# Designing a nanobody against a Sel1 repeat family protein

The target is a Sel1 repeat family protein from Xenorhabdus.

Target sequence: MDEKTHIEILHALANSGHIGAQYELGTMYAEGKGVKQDYIKAKDWYEKAALQGDIDSQASLGFMYYNAEGIPQDYIKAKEWFEKAAAQGSAASQAFLGIMYYVLCIM

Starting nanobody, numbered sequentially along the chain: QVQLQESGGGLVQAGGSLRLSCAASGNFRSNTLIGWYRQAPGKEREFVAAIYSVGVTYYADSVKGRFTISRDNAKNTVYLQMNSLKPEDTAVYYCASGSLLYWGQGTQVTVSS

Predicted complex (target, then binder):
Amino acid sequence: MDEKTHIEILHALANSGHIGAQYELGTMYAEGKGVKQDYIKAKDWYEKAALQGDIDSQASLGFMYYNAEGIPQDYIKAKEWFEKAAAQGSAASQAFLGIMYYVLCIM
Amino acid sequence: QVQLQESGGGLVQAGGSLRLSCAASGNFRSNTLIGWYRQAPGKEREFVAAIYSVGVTYYADSVKGRFTISRDNAKNTVYLQMNSLKPEDTAVYYCASGSLLYWGQGTQVTVSS
């Protein structure tokens, strides 16, 4: 019962559009913490937060497409998401964009 | 990385009060759910209270009206004010982040009759 109530609260907040709860659910599904790991659900929750401008969710989506985390690899989509997060100051996204440019010759 | 540190536990007489603190540090988000949980010996860890933001709070039925959760964003600290304590409230109290990825080490609360 301990984790169930917390997770129920997060789902209610996320369904109401709270960016922080959407990001936290994305992370929980990506890592299988408190829920069974499910990368498709992680992507879907991250997308909801990312479309509302959440920097961490934008970076996480970039990483998921870059690394093919339970979804098909897509460097075009990874670059697009990393660019959005980097424009908002994400140092991690700037680092991945640099790798994509210098190592993979994308951009 | 988020780090959580509980403090404020101790021994108190029934009917007394304690205030627990959960200090967050590291890469901490202000728009995250932070919860208090407790575990008595031989029992499952149970939900006590949670706060997402100022005015967005949740309580277990067993503590409603006695416990108040609050948040000081300037200090990145969540508080649990525990009033009218009962022996049944005796437990190790833990704070945890919204993703349940980060737990504190716990603080002992012992309520004597």
């Amino acid at each position: 019962m301990d984790e169930k109530t917390h997770i129920e609260i997060l789902h209610a907040l996320a369904n109401s559009g709270h960016i922080g709860a959407q990001y936290e659910l994305g992370t929980m599904y990506a890592e299988g913490k408190g829920v069974k790991q499910d990368y498709i659900k992680a992507k879907d929750w991250y997308e909801k937060a990312a479309l509302q401008g959440d920097i961490d969710s934008q970076a996480s989506l970039g990483f998921m497409y870059y690394n093919a985390e339970g979804i098909p690899q897509d460097y075009i989509k990874a670059k697009e998401w990393f660019e959005k997060a980097a424009a908002q100051g994400s140092a991690a996204s700037q680092a991945f964009l640099g790798i994509m440019y210098y190592v993979l010759c994308i951009m | 990385q988020v780090q959580l540190q509980e403090s404020g536990g101790g021994l108190v007489q029934a009917g007394g009060s304690l205030r627990l603190s959960c200090a967050a540090s590291g890469n901490f988000r202000s728009n995250t759910l932070i919860g208090w949980y407790r575990q008595a010996p031989g029992k499952e860890r149970e939900f006590v209270a949670a706060i997402y933001s100022v005015g967005v709070t949740y309580y277990a039925d067993s503590v409603k009206g006695r416990f108040t959760i609050s948040r000081d964003n300037a200090k990145n600290t969540v508080y649990l004010q525990m009033n009218s304590l009962k022996p049944e409230d005796t437990a190790v109290y833990y704070c945890a982040s919204g993703s349940l990825l980060y737990w504190g080490q716990g603080t002992q609360v012992t309520v004597s009759s």

All structures and binding outcomes described here are computed predictions, not measurements.

## 1. Candidate T32D + Y52L

In the starting design, our first template, T32 of CDR1 hydrogen-bonds to target E24. Y52 of CDR2 lies against target L13, H18 and G20 and hydrogen-bonds to the G20 backbone.

The pair is expected to hurt binding severely, and the template stays. No reliable complex emerges, so we reason from the old contacts. Aspartate would put negative charge beside E24, while leucine lacks tyrosine's ring and hydroxyl. Either could be responsible.

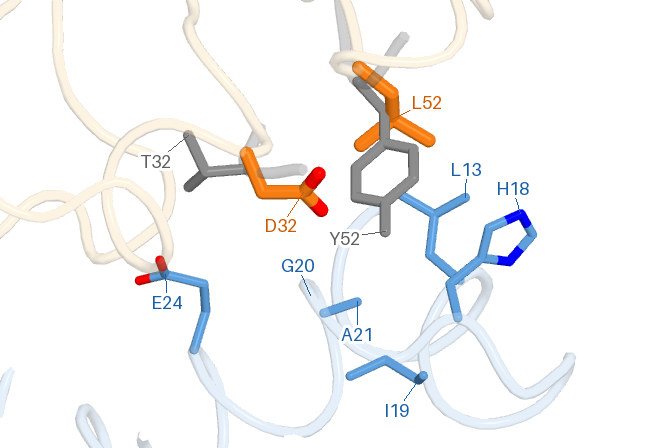
Y52L and T32D overlaid on the template's pose near target L13, H18, G20 and E24, with old side chains gray, new ones orange and target residues blue. Throughout, dashed lines are the polar contacts of just the one model drawn; the text follows the consensus of the predictions, so the two can differ.

## 2. Candidate L33R + L100M

Binder L33, in CDR1, rests on target H6, I9 and L10, all in one helix. L100, in CDR3, touches target E3, H6 and M28.

These substitutions are expected to hurt badly and are dropped. The binder's placement becomes uncertain. Methionine is a fairly mild replacement, so suspicion falls more on arginine, which brings charge to a largely nonpolar patch.

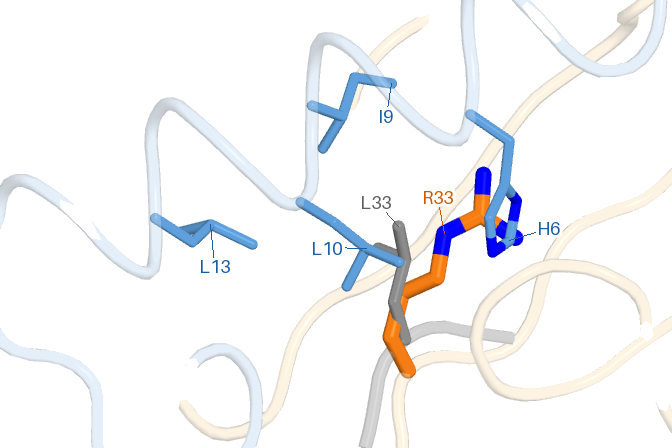
L33R overlaid on the template's pose beside target H6, I9 and L10.

## 3. Candidate S99R + L100K

Both positions belong to CDR3. S99 only grazes target E24, M28 and K33, whereas L100 sits against target E3, H6 and M28.

The change is expected to hurt greatly, so we keep the template. No dependable binding arrangement is found. Nearby glutamates might seem to invite positive charges, but arginine may crowd the serine's space, and lysine gives up leucine's compact nonpolar surface.

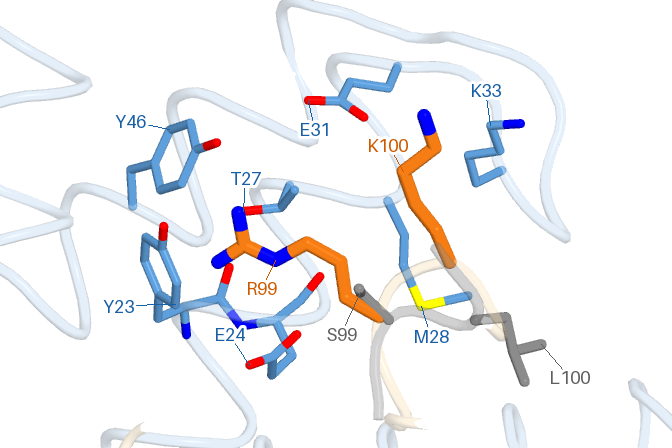
S99R and L100K overlaid on the template's pose near target E24, M28, E31 and K33.

## 4. Candidate N31Y + Y52D + L101R

Binder N31, in CDR1, touches target G20, as does Y52, which also covers target L13 and H18. L101, in CDR3, leans on target E31 and K33.

Together they are expected to hurt a great deal, and none is kept. The model cannot settle on a complex. Losing the aromatic ring at 52 is a plausible cause, although the bulkier residues at 31 and 101 could contribute.

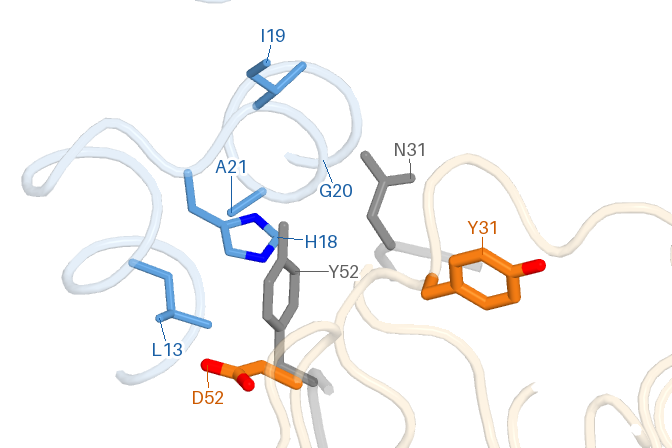
Y52D and N31Y near target L13, H18 and G20.

## 5. Candidate T32S + L101S

Serine replaces both binder T32, the hydrogen-bond partner of target E24, and binder L101, which contacts target E31 and K33.

This candidate is expected to hurt sharply and is set aside. Its docking is unreliable. Serine preserves the hydroxyl at 32, so the likelier problem is at 101, where it may be too short to reach the leucine's partners.

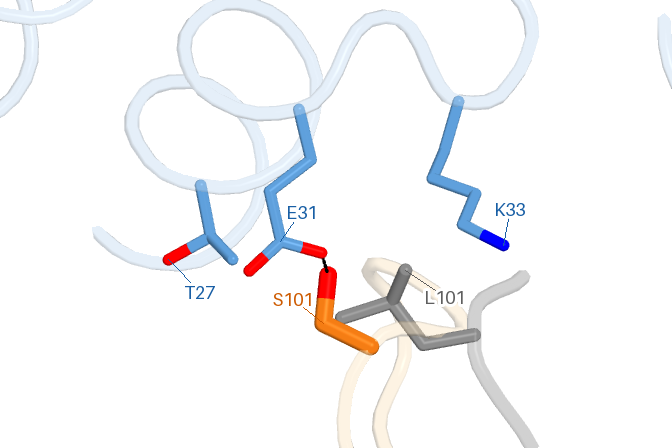
L101S beside target T27, E31 and K33.

## 6. Candidate N31L + T32N

These substitutions alter neighbors in CDR1: N31, which touches target G20, and T32, which bonds to target E24.

They are expected to hurt heavily, leaving the template unchanged. With no trustworthy complex, the cause is open. Leucine cannot hydrogen-bond through its side chain, and asparagine may not present a donor where threonine's hydroxyl sits.

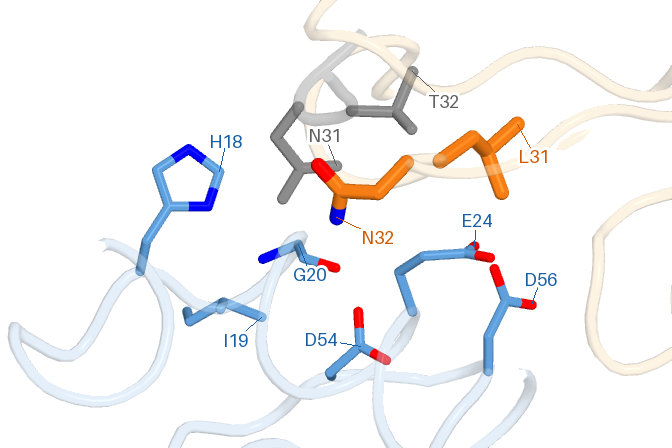
T32N and N31L near target G20 and E24.

## 7. Candidate S99L + L100V

In CDR3, S99 brushes target E24, M28 and K33, and L100 nestles against target E3, H6 and M28.

Here the substitutions are expected to hurt substantially, and both are discarded. No convincing interface is predicted. Leucine may be too large at 99, and valine too short at 100. Being nonpolar does not guarantee that a side chain fits.

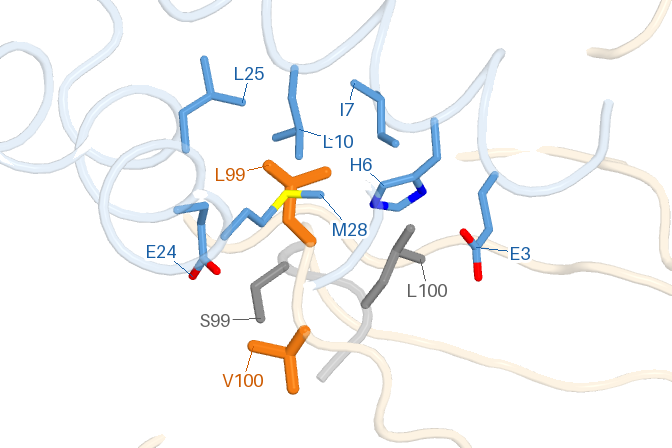
S99L and L100V overlaid on the template's pose near target E3, H6, E24 and M28.

## 8. Candidate N31D + T32S + L101K

The template's N31 touches target G20, its T32 hydrogen-bonds to target E24, and its L101 rests on target E31 and K33.

The combination is expected to help binding and becomes the new template. Binder D31 keeps the G20 contact and adds a hydrogen bond to its backbone. K101 lies along target E31 and forms a salt bridge with it, while S32 now scarcely reaches E24. Binder Y52 also gains packing against target A21 and a hydrogen bond to its backbone.

The new polar pairings probably contribute, though none is tested alone. T32S also appears in candidate 5, so it cannot be harmful enough to rule out a gain.

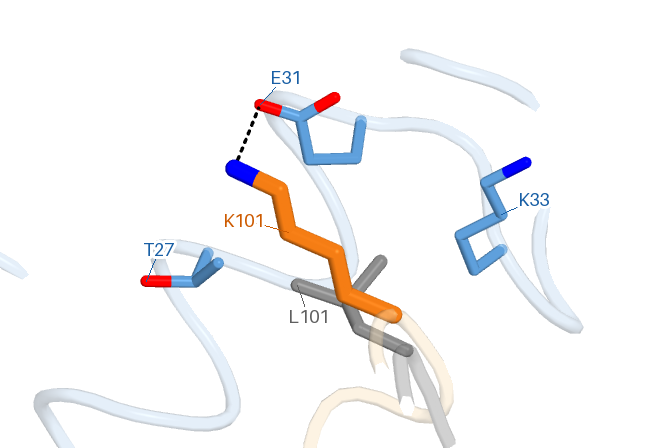
L101K beside target T27, E31 and K33.

## 9. Candidate L33D + Y58D

Binder L33 covers target H6, I9 and L10, and its backbone now hydrogen-bonds to target E24. Y58, in CDR2, also rests on I9.

The two aspartates are expected to hurt severely and are not retained. The prediction gives no firm placement. Both replace nonpolar surface around I9 with charge, which would be costly to shield from water.

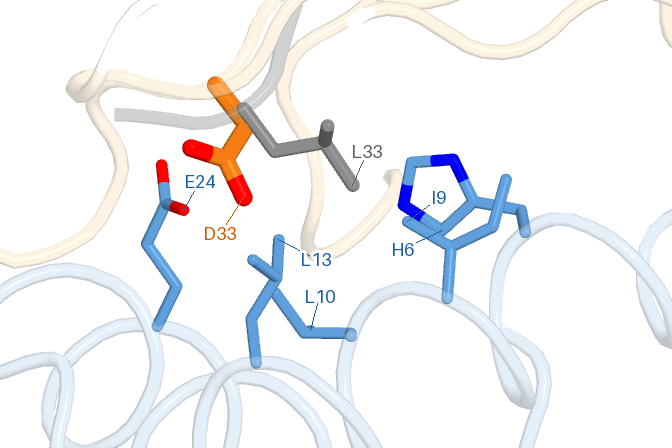
L33D overlaid on the template's pose near target H6, I9, L10 and E24.

## 10. Candidate Y52L + S99D

Binder Y52 contacts target L13, H18 and A21 and hydrogen-bonds to the backbone at G20 and A21. Binder S99 now touches target T27.

This pair is expected to hurt badly, so the template stands. The complex is left unresolved. As in candidate 1, leucine cannot reproduce tyrosine's hydrogen bonding, and aspartate at 99 may also be repelled by target E24.

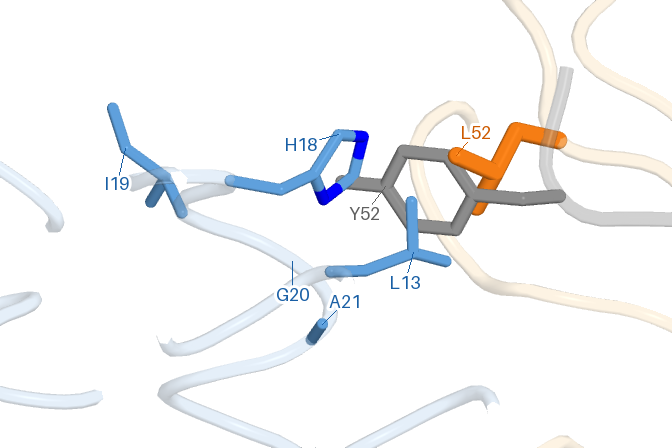
Y52L near target L13, H18, G20 and A21.

## 11. Candidate R29F + Y58R + G98P

R29, in CDR1, lies on target Y23 and forms salt bridges with target D54 and D56. Binder Y58 touches target I9, and the backbone of G98, in CDR3, hydrogen-bonds to target H6.

All three together are expected to hurt greatly and are dropped. No credible complex results. Each has a possible cost: phenylalanine removes the salt bridges, arginine places charge by I9, and proline restricts the backbone and lacks an amide hydrogen.

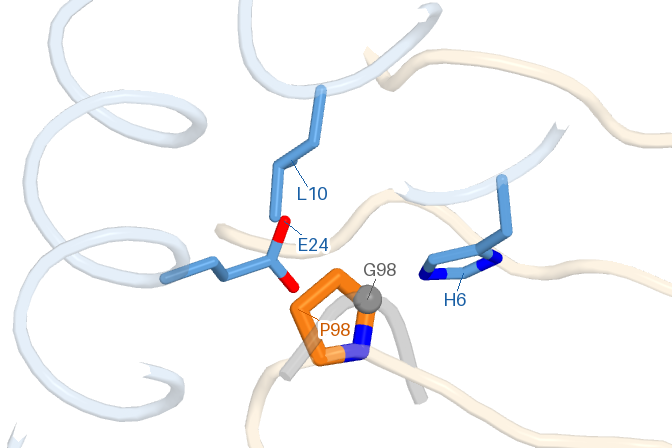
G98P overlaid on the template's pose near target H6, L10 and E24.

## 12. Candidate V56I + S99T

Binder V56, in CDR2, makes only glancing contact with target L13, and binder S99 touches target T27.

These substitutions are expected to help, and the candidate takes over as template. T99 reaches target E24 as well as T27, while I56 merely grazes target L13 and H18. Binder S32 gains a hydrogen bond to E24. Binder Y37 loses its packing against target H6, and K101 its packing against target E31, although their polar interactions remain.

Threonine may fill a small gap while keeping the hydroxyl, but its effect cannot be separated from isoleucine's.

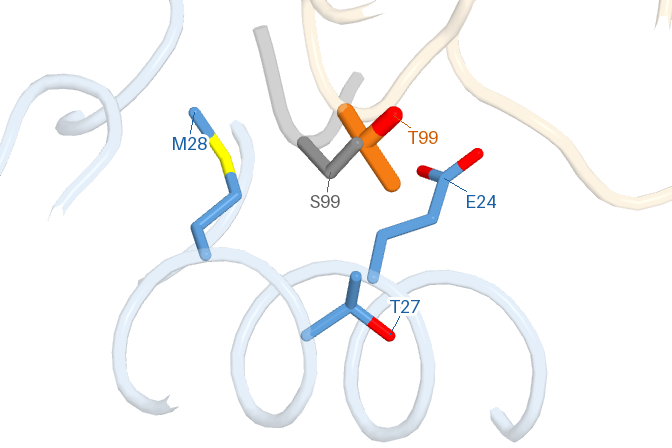
S99T beside target E24, T27 and M28.

## 13. Candidate Y52E + T99G

Binder Y52 sits against target L13, H18 and G20, with a hydrogen bond to the G20 backbone. Binder T99 contacts target E24 and T27.

The change is expected to hurt heavily, and we keep the template. The binder finds no well-defined position. Glutamate trades a broad ring for a flexible, charged side chain, and glycine removes the side chain at 99, so both sites probably lose packing.

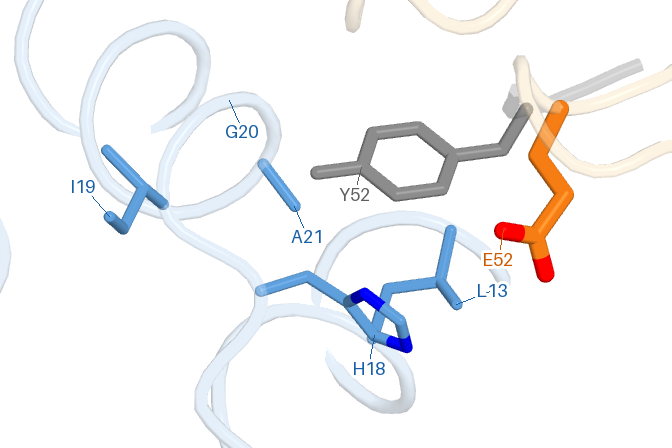
Y52E near target L13, H18, G20 and A21.

## 14. Candidate S32N + L33F + Y52I

In the template, S32 hydrogen-bonds to target E24, L33 covers target H6, I9 and L10, and Y52 meets target L13, H18 and G20.

This set is expected to hurt sharply and is discarded. Its predicted docking cannot be trusted. Phenylalanine may overfill the leucine's space, isoleucine lacks tyrosine's reach and hydroxyl, and asparagine may disturb the bond to E24.

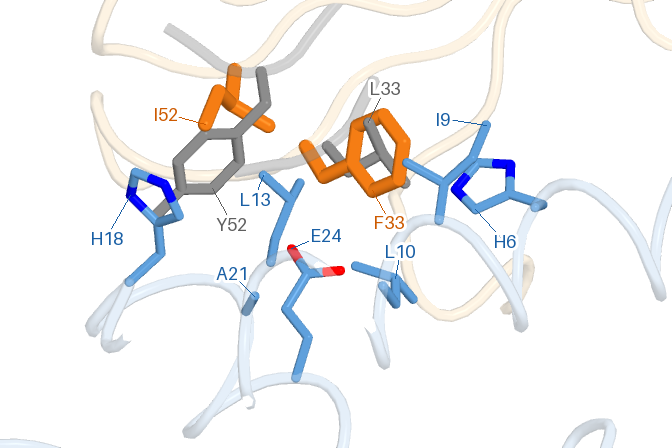
L33F and Y52I near target H6, I9, L10, L13 and H18.

## 15. Candidate F28I + S53G

Neither F28, in CDR1, nor S53, in CDR2, makes lasting contact with the target.

The pair is expected to help, and both substitutions enter the template. The new residues also stay clear of the target. Elsewhere, binder I56 settles against target L13 and T99 adds contact with target M28, while S32 loses its hydrogen bond to target E24.

Direct contacts do not explain the gain. An indirect adjustment of the loops is possible, perhaps through glycine's backbone freedom next to Y52.

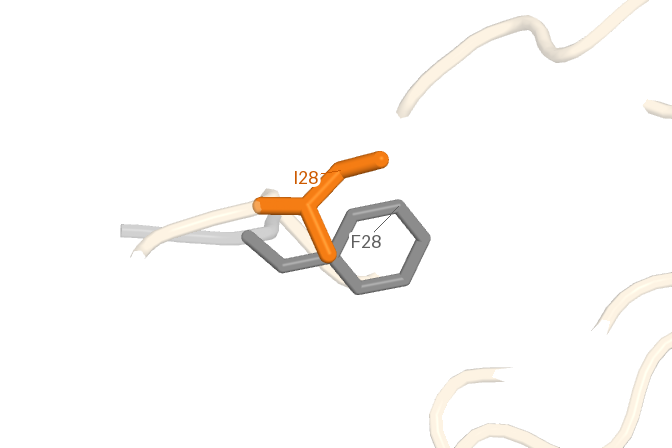
F28I, with no target residue close enough to be drawn.

## 16. Candidate D31V + T99H

Binder D31 touches target G20 and hydrogen-bonds to its backbone. Binder T99 fits against target E24, T27 and M28.

These substitutions are expected to hurt a great deal, so neither is kept. No reliable interface remains to inspect. Valine cannot make aspartate's hydrogen bond, and histidine may be too bulky for the threonine's niche.

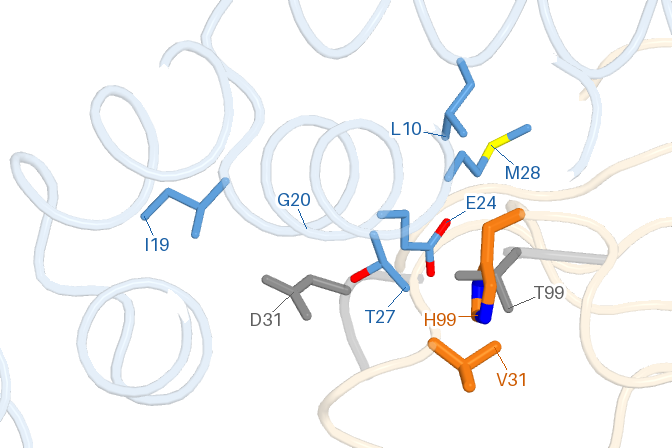
T99H and D31V near target G20, E24, T27 and M28.

## 17. Candidate D31R + Y52Q

Binder D31 and Y52 both hydrogen-bond to the backbone of target G20. Y52 also bonds to the A21 backbone and spreads over target L13, H18, G20 and A21.

The candidate is expected to hurt severely, and the template stays. The model again leaves the complex uncertain. Arginine reverses the charge at 31 and is much longer, while glutamine can hydrogen-bond but offers no aromatic face.

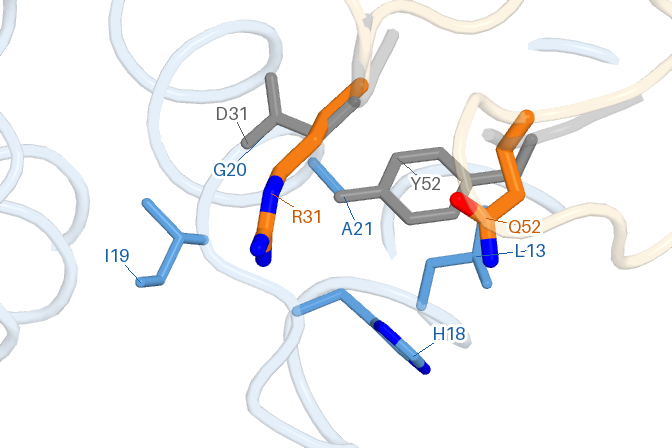
Y52Q and D31R overlaid on the template's pose near target L13, H18, G20 and A21.

## The resulting design and what the target favors

The best design is candidate 15, carrying F28I + N31D + T32S + S53G + V56I + S99T + L101K. It is predicted to bind far better than the starting nanobody, with a confidently modelled interface.

Final sequence: QVQLQESGGGLVQAGGSLRLSCAASGNIRSDSLIGWYRQAPGKEREFVAAIYGVGITYYADSVKGRFTISRDNAKNTVYLQMNSLKPEDTAVYYCASGTLKYWGQGTQVTVSS

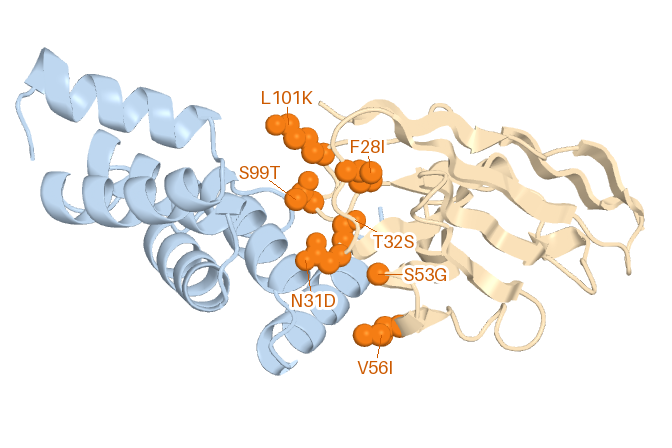
The final complex, with the target pale blue, the binder pale orange and side chains that differ from the start shown as orange spheres.

The predictions favor nonpolar coverage of the target helix bearing H6, I9, L10 and L13, supplied by binder L33, F47, I56, Y58 and L100. Binder Y37 and the G98 backbone hydrogen-bond to H6, and framework residues E44, R45 and F47 hold the target's N-terminal M1 and D2.

Around target G20 and A21, they favor backbone hydrogen bonds from tyrosine at binder position 52 and a short polar residue, here aspartate, at 31. A small hydroxyl-bearing residue suits 32, and threonine at 99 fits against target E24, T27 and M28. Positive charge is favored where it has a partner: binder R29 with target D54 and D56, and binder K101 with target E31.

The predictions argue against replacing Y52, L33 or L100, putting charge on the nonpolar patch, or adding bulk at 31 or 99. Because every candidate combines substitutions, these preferences remain inferences, strongest for Y52, whose replacement always accompanies a large predicted loss.